Designing a minibinder against a bacterial DNA-binding protein

This site on a bacterial DNA-binding protein poses a mixed chemical problem: one small helical binder must cover a leucine-rich helix and proline-bearing loops while accommodating charged side chains. The binding changes described here are computational predictions, not experimental observations.

Target: MLIRIRDLQLQRLEFNEAFQPGAIDLGADTKQVAPLHTSGKAELIEENRGHKEILDDIRLVGKLETEVEVACARCLEPVRQPLSREFELLYRPQGADKTKQDAAVSKGETEISYYEGDGLLLEDVLREQVLLAVPYRVLCQENCKGLCPTCARNLNTGACDCKEAPPDPRWNALGTLGEKLKK

Starting binder: SEEFERDIEMLAELFEMGDREEKRRIAAYALYLFQKEEERLGLERFEEFLERNRRIYELYKEFRRILRQ

Structure prediction before any mutation:
């Protein structure tokens, strides 16, 4: 869904959309497993950055709800993670910030980004917001035992035959491989 | 953290040269090192470290991907 500058010049846009899995590219590490429901509004805002410069910014305010599947941080088993995020974003014209100081000027709690050309693709905004909402570490269970450092067996499902504590990381864990990679 | 970074960079080098089974063994060991570093620093400091070290974080994701296949 394209949010066009020319349309926002006429009136603000309200949206209420659902994006099925596959409509938004979340990359290789995050899989959408439920529809992404989003609603909100977009409008043009004149930003007076001092007396020299007036910017036509896009203010985008809304919310999203979806569910994703990510790998457990320890054992890599799939974990379903419900996501809910409210957002208030300001998109400045590309090149509007001439220095890092301009970009660092505090706009309070509003997240600032940049648009090019005719406007914004809502799917691109939602992709970024979903990826920001995914926790850094998701566990399948609090006491996940993780993987064997030698054979990668999921230790939650049973023990493996591997020797005890892993040896020196450079040579002992890389035995046969180390021989193959010797000059 | 400096030793950790050096060890991960070495494992990444070996990873690139290995076949699929060798990549999986290297990845398993690399993820063990990531877990130990997280335990040492605590979750917040480890997250900050990864945010500052994009290359190490990309390697972390790559090691996880080979093991999920």
């Amino acid at each position: 869904m394209l949010i066009r500058i020319r349309d926002l010049q006429l009136q603000r846009l309200e949206f209420n959309e659902a994006f099925q899995p596959g409509a938004i590219d979340l990359g290789a590490d995050t899989k959408q497993v439920a529809p992404l429901h989003t609603s909100g509004k977009a409008e043009l805002i004149e930003e007076n950055r001092g007396h020299k410069e007036i910017l036509d910014d896009i203010r985008l305010v809304g919310k999203l709800e979806t569910e994703v599947e990510v790998a457990c941080a320890r054992c890599l088993e799939p974990v379903r993670q419900p996501l809910s995020r409210e957002f208030e974003l300001l998109y400045r014209p590309q090149g509007a910030d001439k220095t890092k100081q301009d970009a660092a000027v505090s706009k309070g709690e509003t997240e600032i980004s940049y648009y090019e050309g005719d406007g914004l693709l809502l799917e691109d905004v939602l992709r970024e917001q979903v990826l920001l909402a995914v926790p850094y570490r998701v566990l399948c269970q609090e006491n996940c035992k993780g993987l064997c450092p030698t054979c990668a067996r999921n230790l939650n499902t049973g023990a493996c035959d591997c020797k005890e504590a892993p040896p020196d990381p450079r040579w002992n864990a890389l035995g046969t491989l180390g021989e193959k990679l010797k000059k | 953290s400096e030793e950790f970074e050096r060890d991960i960079e070495m494992l990444a080098e070996l990873f690139e040269m290995g076949d699929r089974e060798e990549k999986r063994r290297i990845a398993a060991y690399a993820l063990y090192l990531f877990q130990k570093e997280e335990e040492r620093l605590g979750l917040e400091r480890f997250e900050e470290f990864l945010e500052r070290n994009r290359r190490i974080y990309e390697l972390y994701k790559e090691f996880r991907r080979i093991l999920r296949q």

The binder has four helices and 69 residues, so higher residue numbers belong to the target; lower ones are the binder's unless marked otherwise. Each candidate is made from, and compared with, the current lead, initially the starting binder.

1. The first candidate makes Y29F, F34Y and Q35R in helix 2. Y29 touches P149, P166 and P169, F34 has no stable partner, and Q35 rests against R74. The modelled interface improves, and this becomes the current lead. F29 keeps a backbone hydrogen bond to P149, while Y34 stays unengaged. R35 hydrogen-bonds to the K145 backbone, which may outweigh repulsion from R74.

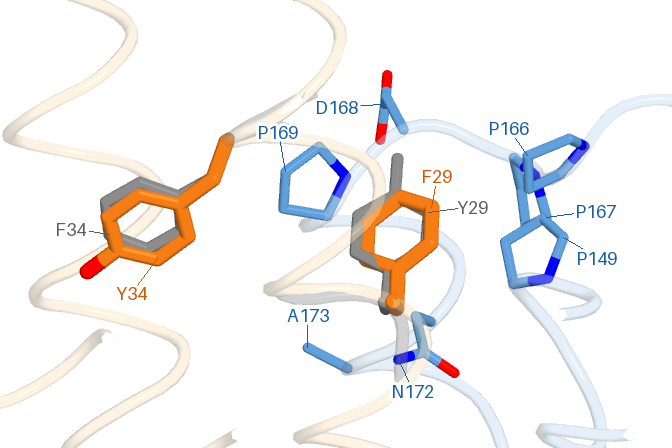
Y29F and F34Y near target P149, P166 and P169, with old side chains gray, new ones orange and target residues blue. Throughout, dashed lines are the polar contacts of just the one model drawn; some don't hold up in repeat predictions, and the text doesn't count them.

2. M17Y replaces a helix 1 methionine lying against L181, and E38S removes a helix 2 glutamate that pairs with R74 and R137 and hydrogen-bonds to Y136. The combination is predicted to be deleterious. Neither replacement holds a contact. Serine lacks the charge and reach to engage the arginines, though either loss could be responsible.

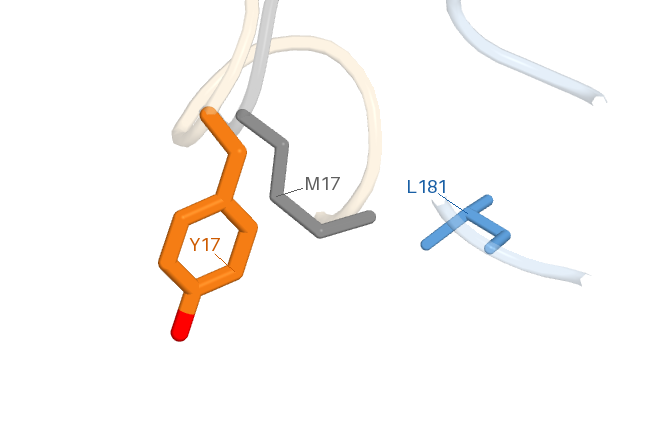
M17Y beside target L181.

3. E38D shortens that same acid, while L43A trims a helix 3 leucine touching Y136 and R137. This is a better predicted binder and becomes the current lead. D38 retains both salt bridges, A43 only grazes R137, and F46 and E47 now settle against that arginine. Smaller side chains plausibly let helix 3 seat differently while preserving the charge pairing.

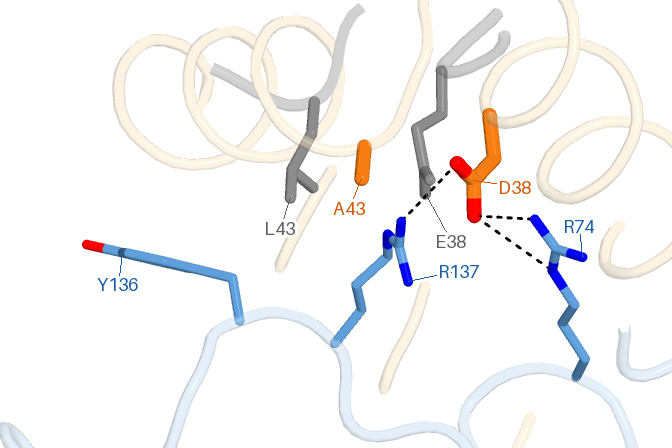
E38D and L43A with target R74, Y136 and R137.

4. Next come I26V, Y57F and K61Q. I26 in helix 2 meets L177; in helix 4, Y57 meets Y136 and K61 meets target D29. The set is predicted to be neutral, so the lead stands. V26 nearly loses L177, Q61 hydrogen-bonds to target D29, and F57 still contacts Y136, suggesting that the ring matters more than its hydroxyl.

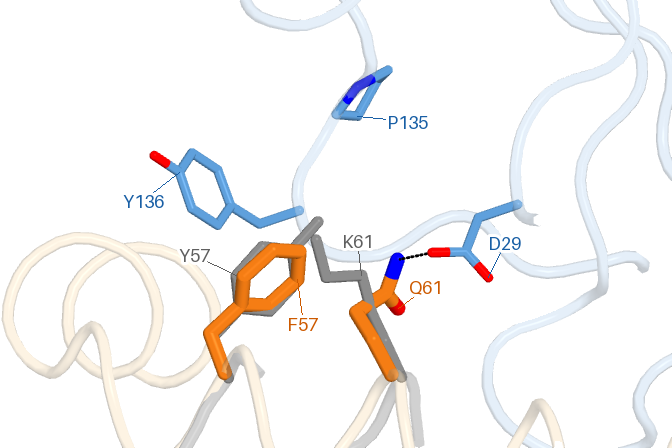
Y57F and K61Q with target D29, P135 and Y136.

5. E3R reverses a helix 1 charge paired with R170, A43E adds an acid where alanine brushes R137, and Y57L removes the ring next to Y136. The candidate underperforms in silico. E43 forms a salt bridge with R137, but D38 loses R74, R3 faces a like charge, and L57 disengages. These costs apparently exceed the gain.

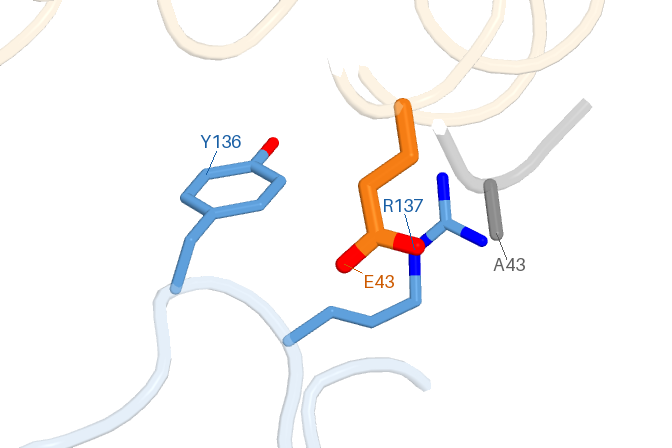
A43E beside target Y136 and R137.

6. Y57L, at the Y136 contact, now accompanies R35W, which replaces the arginine touching R74 and the K145 backbone. The modelled interface deteriorates. W35 lies against R74, R137 and L139 but loses the hydrogen bond, L57 again finds no partner, and D38 releases R74. Added bulk seems a poor exchange for those interactions.

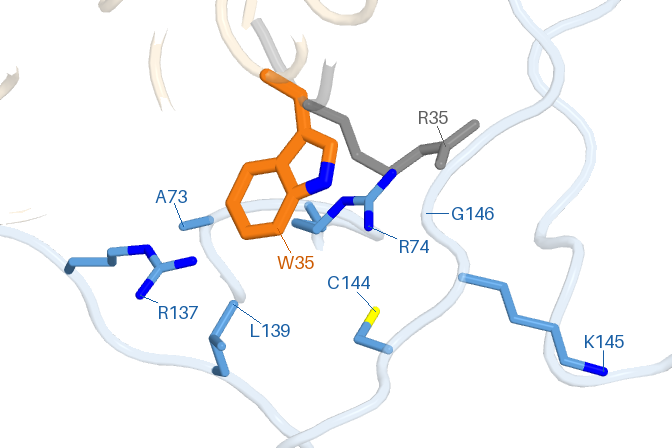
R35W among target R74, R137, L139 and K145.

7. E47P changes a helix 3 residue resting on R137, and R64K changes a helix 4 residue touching A73 and L76. Predicted binding is essentially unchanged, and the lead is kept. P47 still meets R137, while K64 retains only L76. E47's charge therefore looks dispensable, and proline is tolerated despite its tendency to disturb helices.

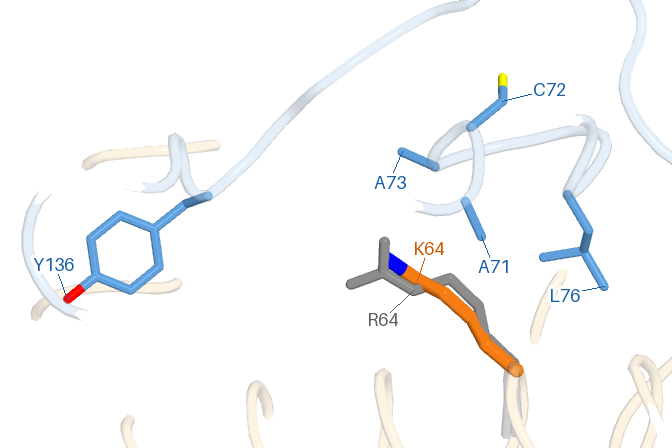
R64K near target A73 and L76.

8. This candidate combines E13I, R35Y and D38A. E13 in helix 1 skims L181, R35 bonds to the K145 backbone, and D38 bridges R74 and R137. It is a much poorer predicted binder. I13 makes no lasting contact, Y35 touches only R74, and A38 hardly reaches R137. Dismantling the polar network around the target's arginines is the likeliest cause.

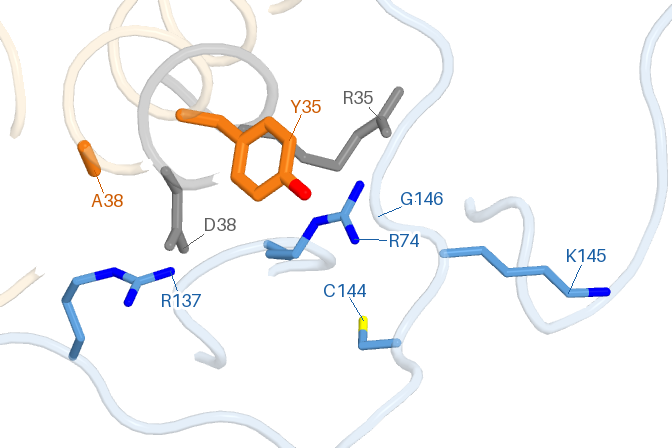
R35Y and D38A with target R74, R137 and K145.

9. D7E lengthens a helix 1 acid paired with R170, and F29I replaces a ring that, in the current lead, also touches R170. The pair is predicted to be neutral and is not adopted. E7 preserves the salt bridge, while I29 merely brushes P149. The aromatic contact appears nonessential here.

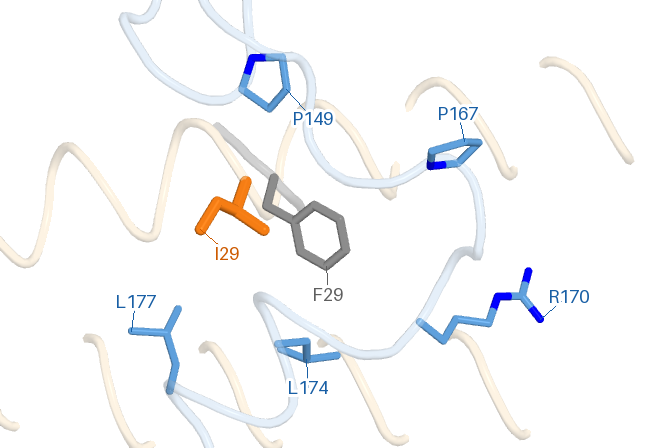
F29I near target P149 and R170.

10. R35Y, F46E and R64L alter three helices, at residues touching R74 and K145, R137, and A73 and L76, respectively. The modelled interface deteriorates sharply. No reliable binding arrangement emerges, so new contacts cannot be read. R35Y has now appeared in two large predicted losses, but never alone.

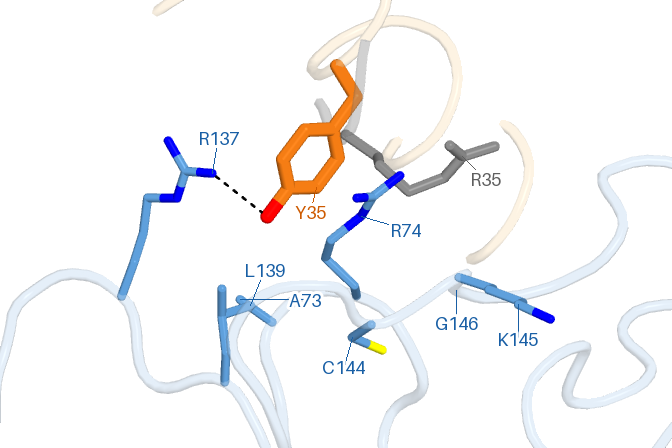
R35Y with target R74, R137 and K145.

11. L14N puts an amide in helix 1 where leucine contacts L174, L177 and L181. With it come R25N, at a glancing P149 contact, and E51D, at a Y136 contact. The candidate underperforms in silico. The binder shifts, N14 hydrogen-bonds to the P169 backbone, N25 stays peripheral, and D51 loses Y136. A polar side chain probably suits the leucine patch poorly.

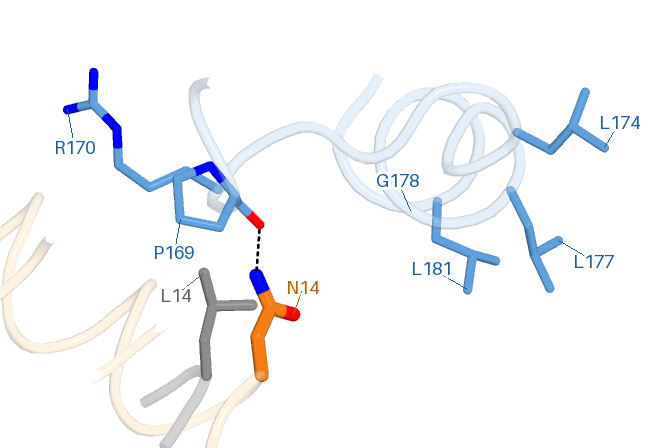
L14N with target P169, L174, L177 and L181.

12. M17Y, Y57H and L67F introduce new rings at residues touching K180 and L181, Y136, and L76, respectively. Together they are predicted to be deleterious. In helix 4, F67 extends to L147 and A152, but H57 loses Y136; Y17 scarcely meets L181, and D38 parts from R74. The wider hydrophobic contact apparently cannot compensate.

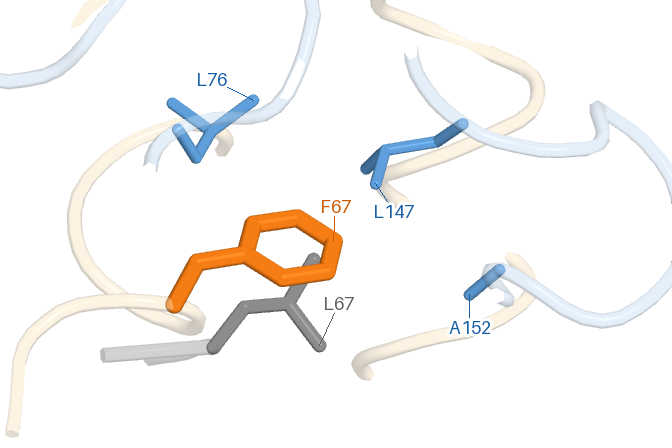
L67F with target L76, L147 and A152.

13. E3D shortens an acid paired with R170, L14N replaces the residue on the leucine patch, and E47R reverses a charge beside R137. The result is a poorer predicted binder. D3 disengages and R47 moves to Y136. As in candidate 11, the binder shifts, N14 bonds to P169, and I26 leaves L177, which points to L14 as an anchor.

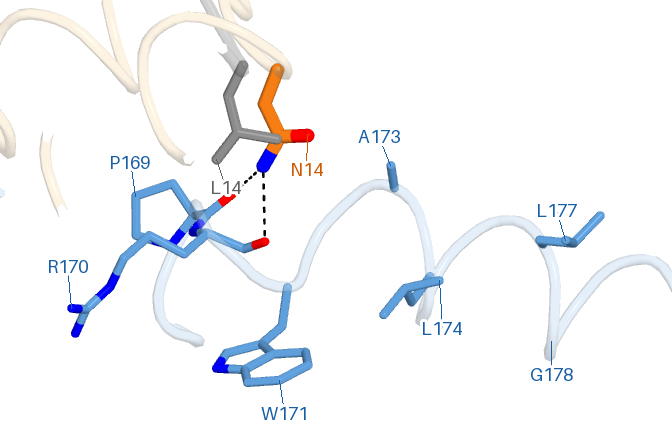
L14N near target P169, R170, L174 and L177.

14. In helix 2, A28L enlarges an alanine fitted against P149 and A152, and L31K adds charge near L76 and L147. In helix 4, R65E reverses the partner of target D29. The set is predicted to be strongly deleterious. The model cannot place the binder with confidence; crowding, charge beside leucines and repulsion between acids are all plausible causes.

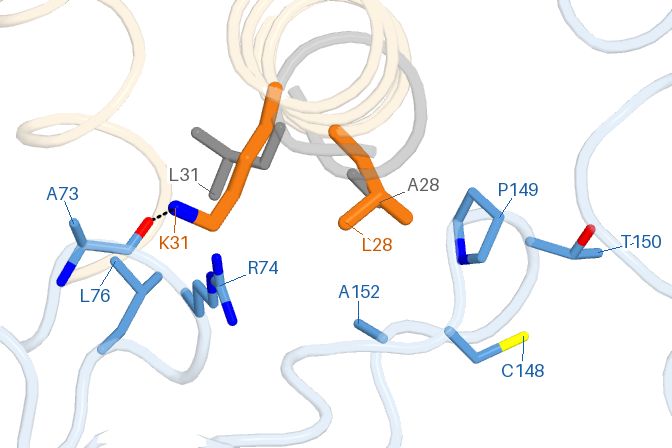
A28L and L31K near target L76, P149 and A152.

15. R20E changes a helix 2 residue with no regular target partner, Y32R replaces the ring against P149 and P166, and F46H alters an R137 contact. This candidate underperforms badly in silico. Its placement is too uncertain to assign contacts. Aromatic faces stack well on prolines, so losing Y32 is a reasonable suspect, although F46H could contribute.

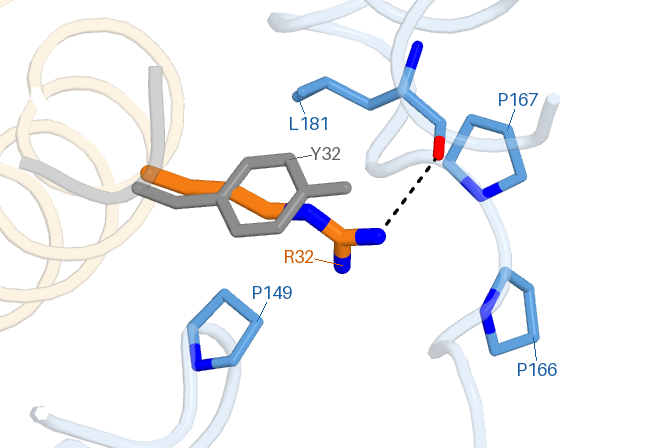
Y32R beside target P149, P166 and P167.

16. D7E, at the R170 salt bridge, joins A28K and Y32R, which both replace residues against P149. Again the modelled interface deteriorates severely, leaving no trustworthy pose. Since D7E was tolerated in candidate 9, the long, positive side chains facing the proline loops are the likelier problem.

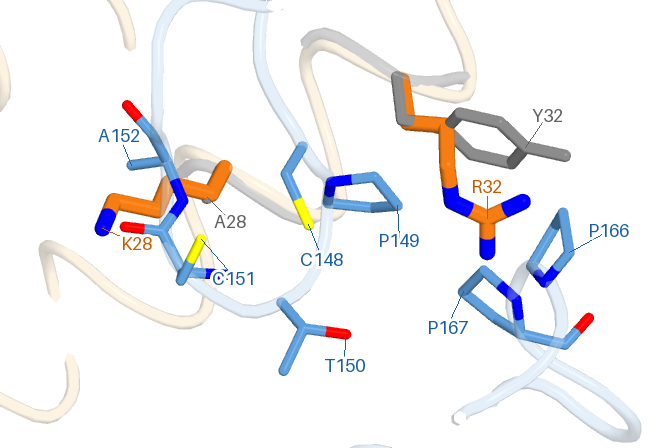
Y32R and A28K, overlaid on the earlier design's pose, near target P149, A152 and P166.

17. A28W puts a large ring where alanine meets P149 and A152, and L33E adds an acid where a helix 2 leucine grazes R170. This is a far poorer predicted binder. W28 contacts L147 and A152 but not P149, and E33 finds no partner. The binder shifts and loses contacts with L177 and L181, consistent with too little room at position 28.

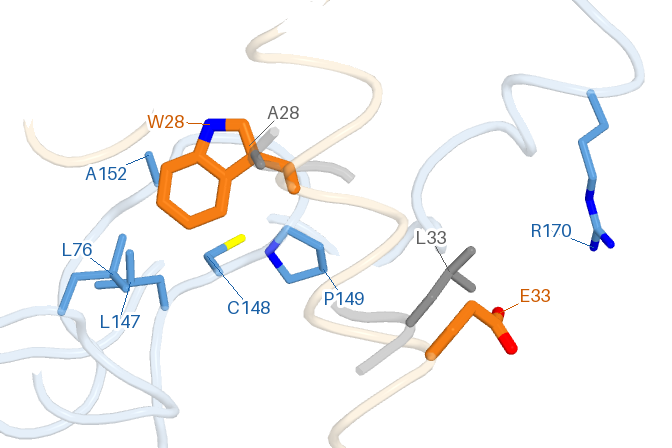
A28W and L33E with target L147, P149, A152 and R170.

18. E3H removes an acid paired with R170, and R64K revisits the contact with A73 and L76. The combination is predicted to be neutral, leaving the lead in place. H3 disengages and K64 keeps L76. The E3 salt bridge thus seems expendable, so its loss alone is unlikely to explain earlier setbacks.

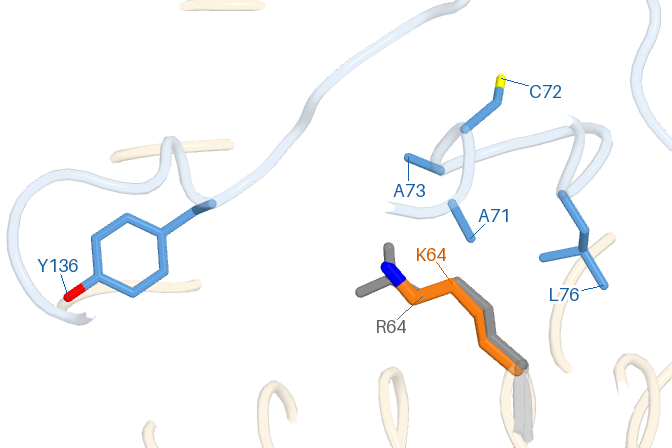
R64K beside target A73 and L76.

The best design overall is candidate 3, carrying Y29F, F34Y, Q35R, E38D and L43A. It is a far better predicted binder than the start, and its interface is modelled with confidence.

Final binder: SEEFERDIEMLAELFEMGDREEKRRIAAFALYLYRKEDERLGAERFEEFLERNRRIYELYKEFRRILRQ

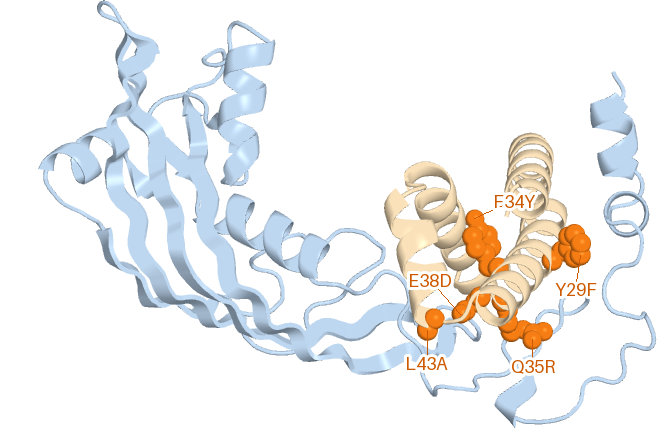
The final complex, with the target pale blue, the binder pale orange and side chains that differ from the start as orange spheres.

Because substitutions always came in groups, the preferences of individual positions remain inferences. The predictions favor a binder with an acid at 38 that pairs with R74 and R137, arginine at 35 reaching the K145 backbone, and a small neighbor at 43. They favor leucine at 14 and methionine at 17 on the target's leucine-rich helix, alanine at 28 and an aromatic ring at 32 against the P149 loop, and tyrosine or phenylalanine at 57 against Y136. F46 against R137 and R65 opposite target D29 are also worth keeping, while positions 3, 29, 47 and 64 allow some variation. The changes to avoid are bulk at 28, a polar residue at 14, positive charge against the prolines, and loss of the acid at 38.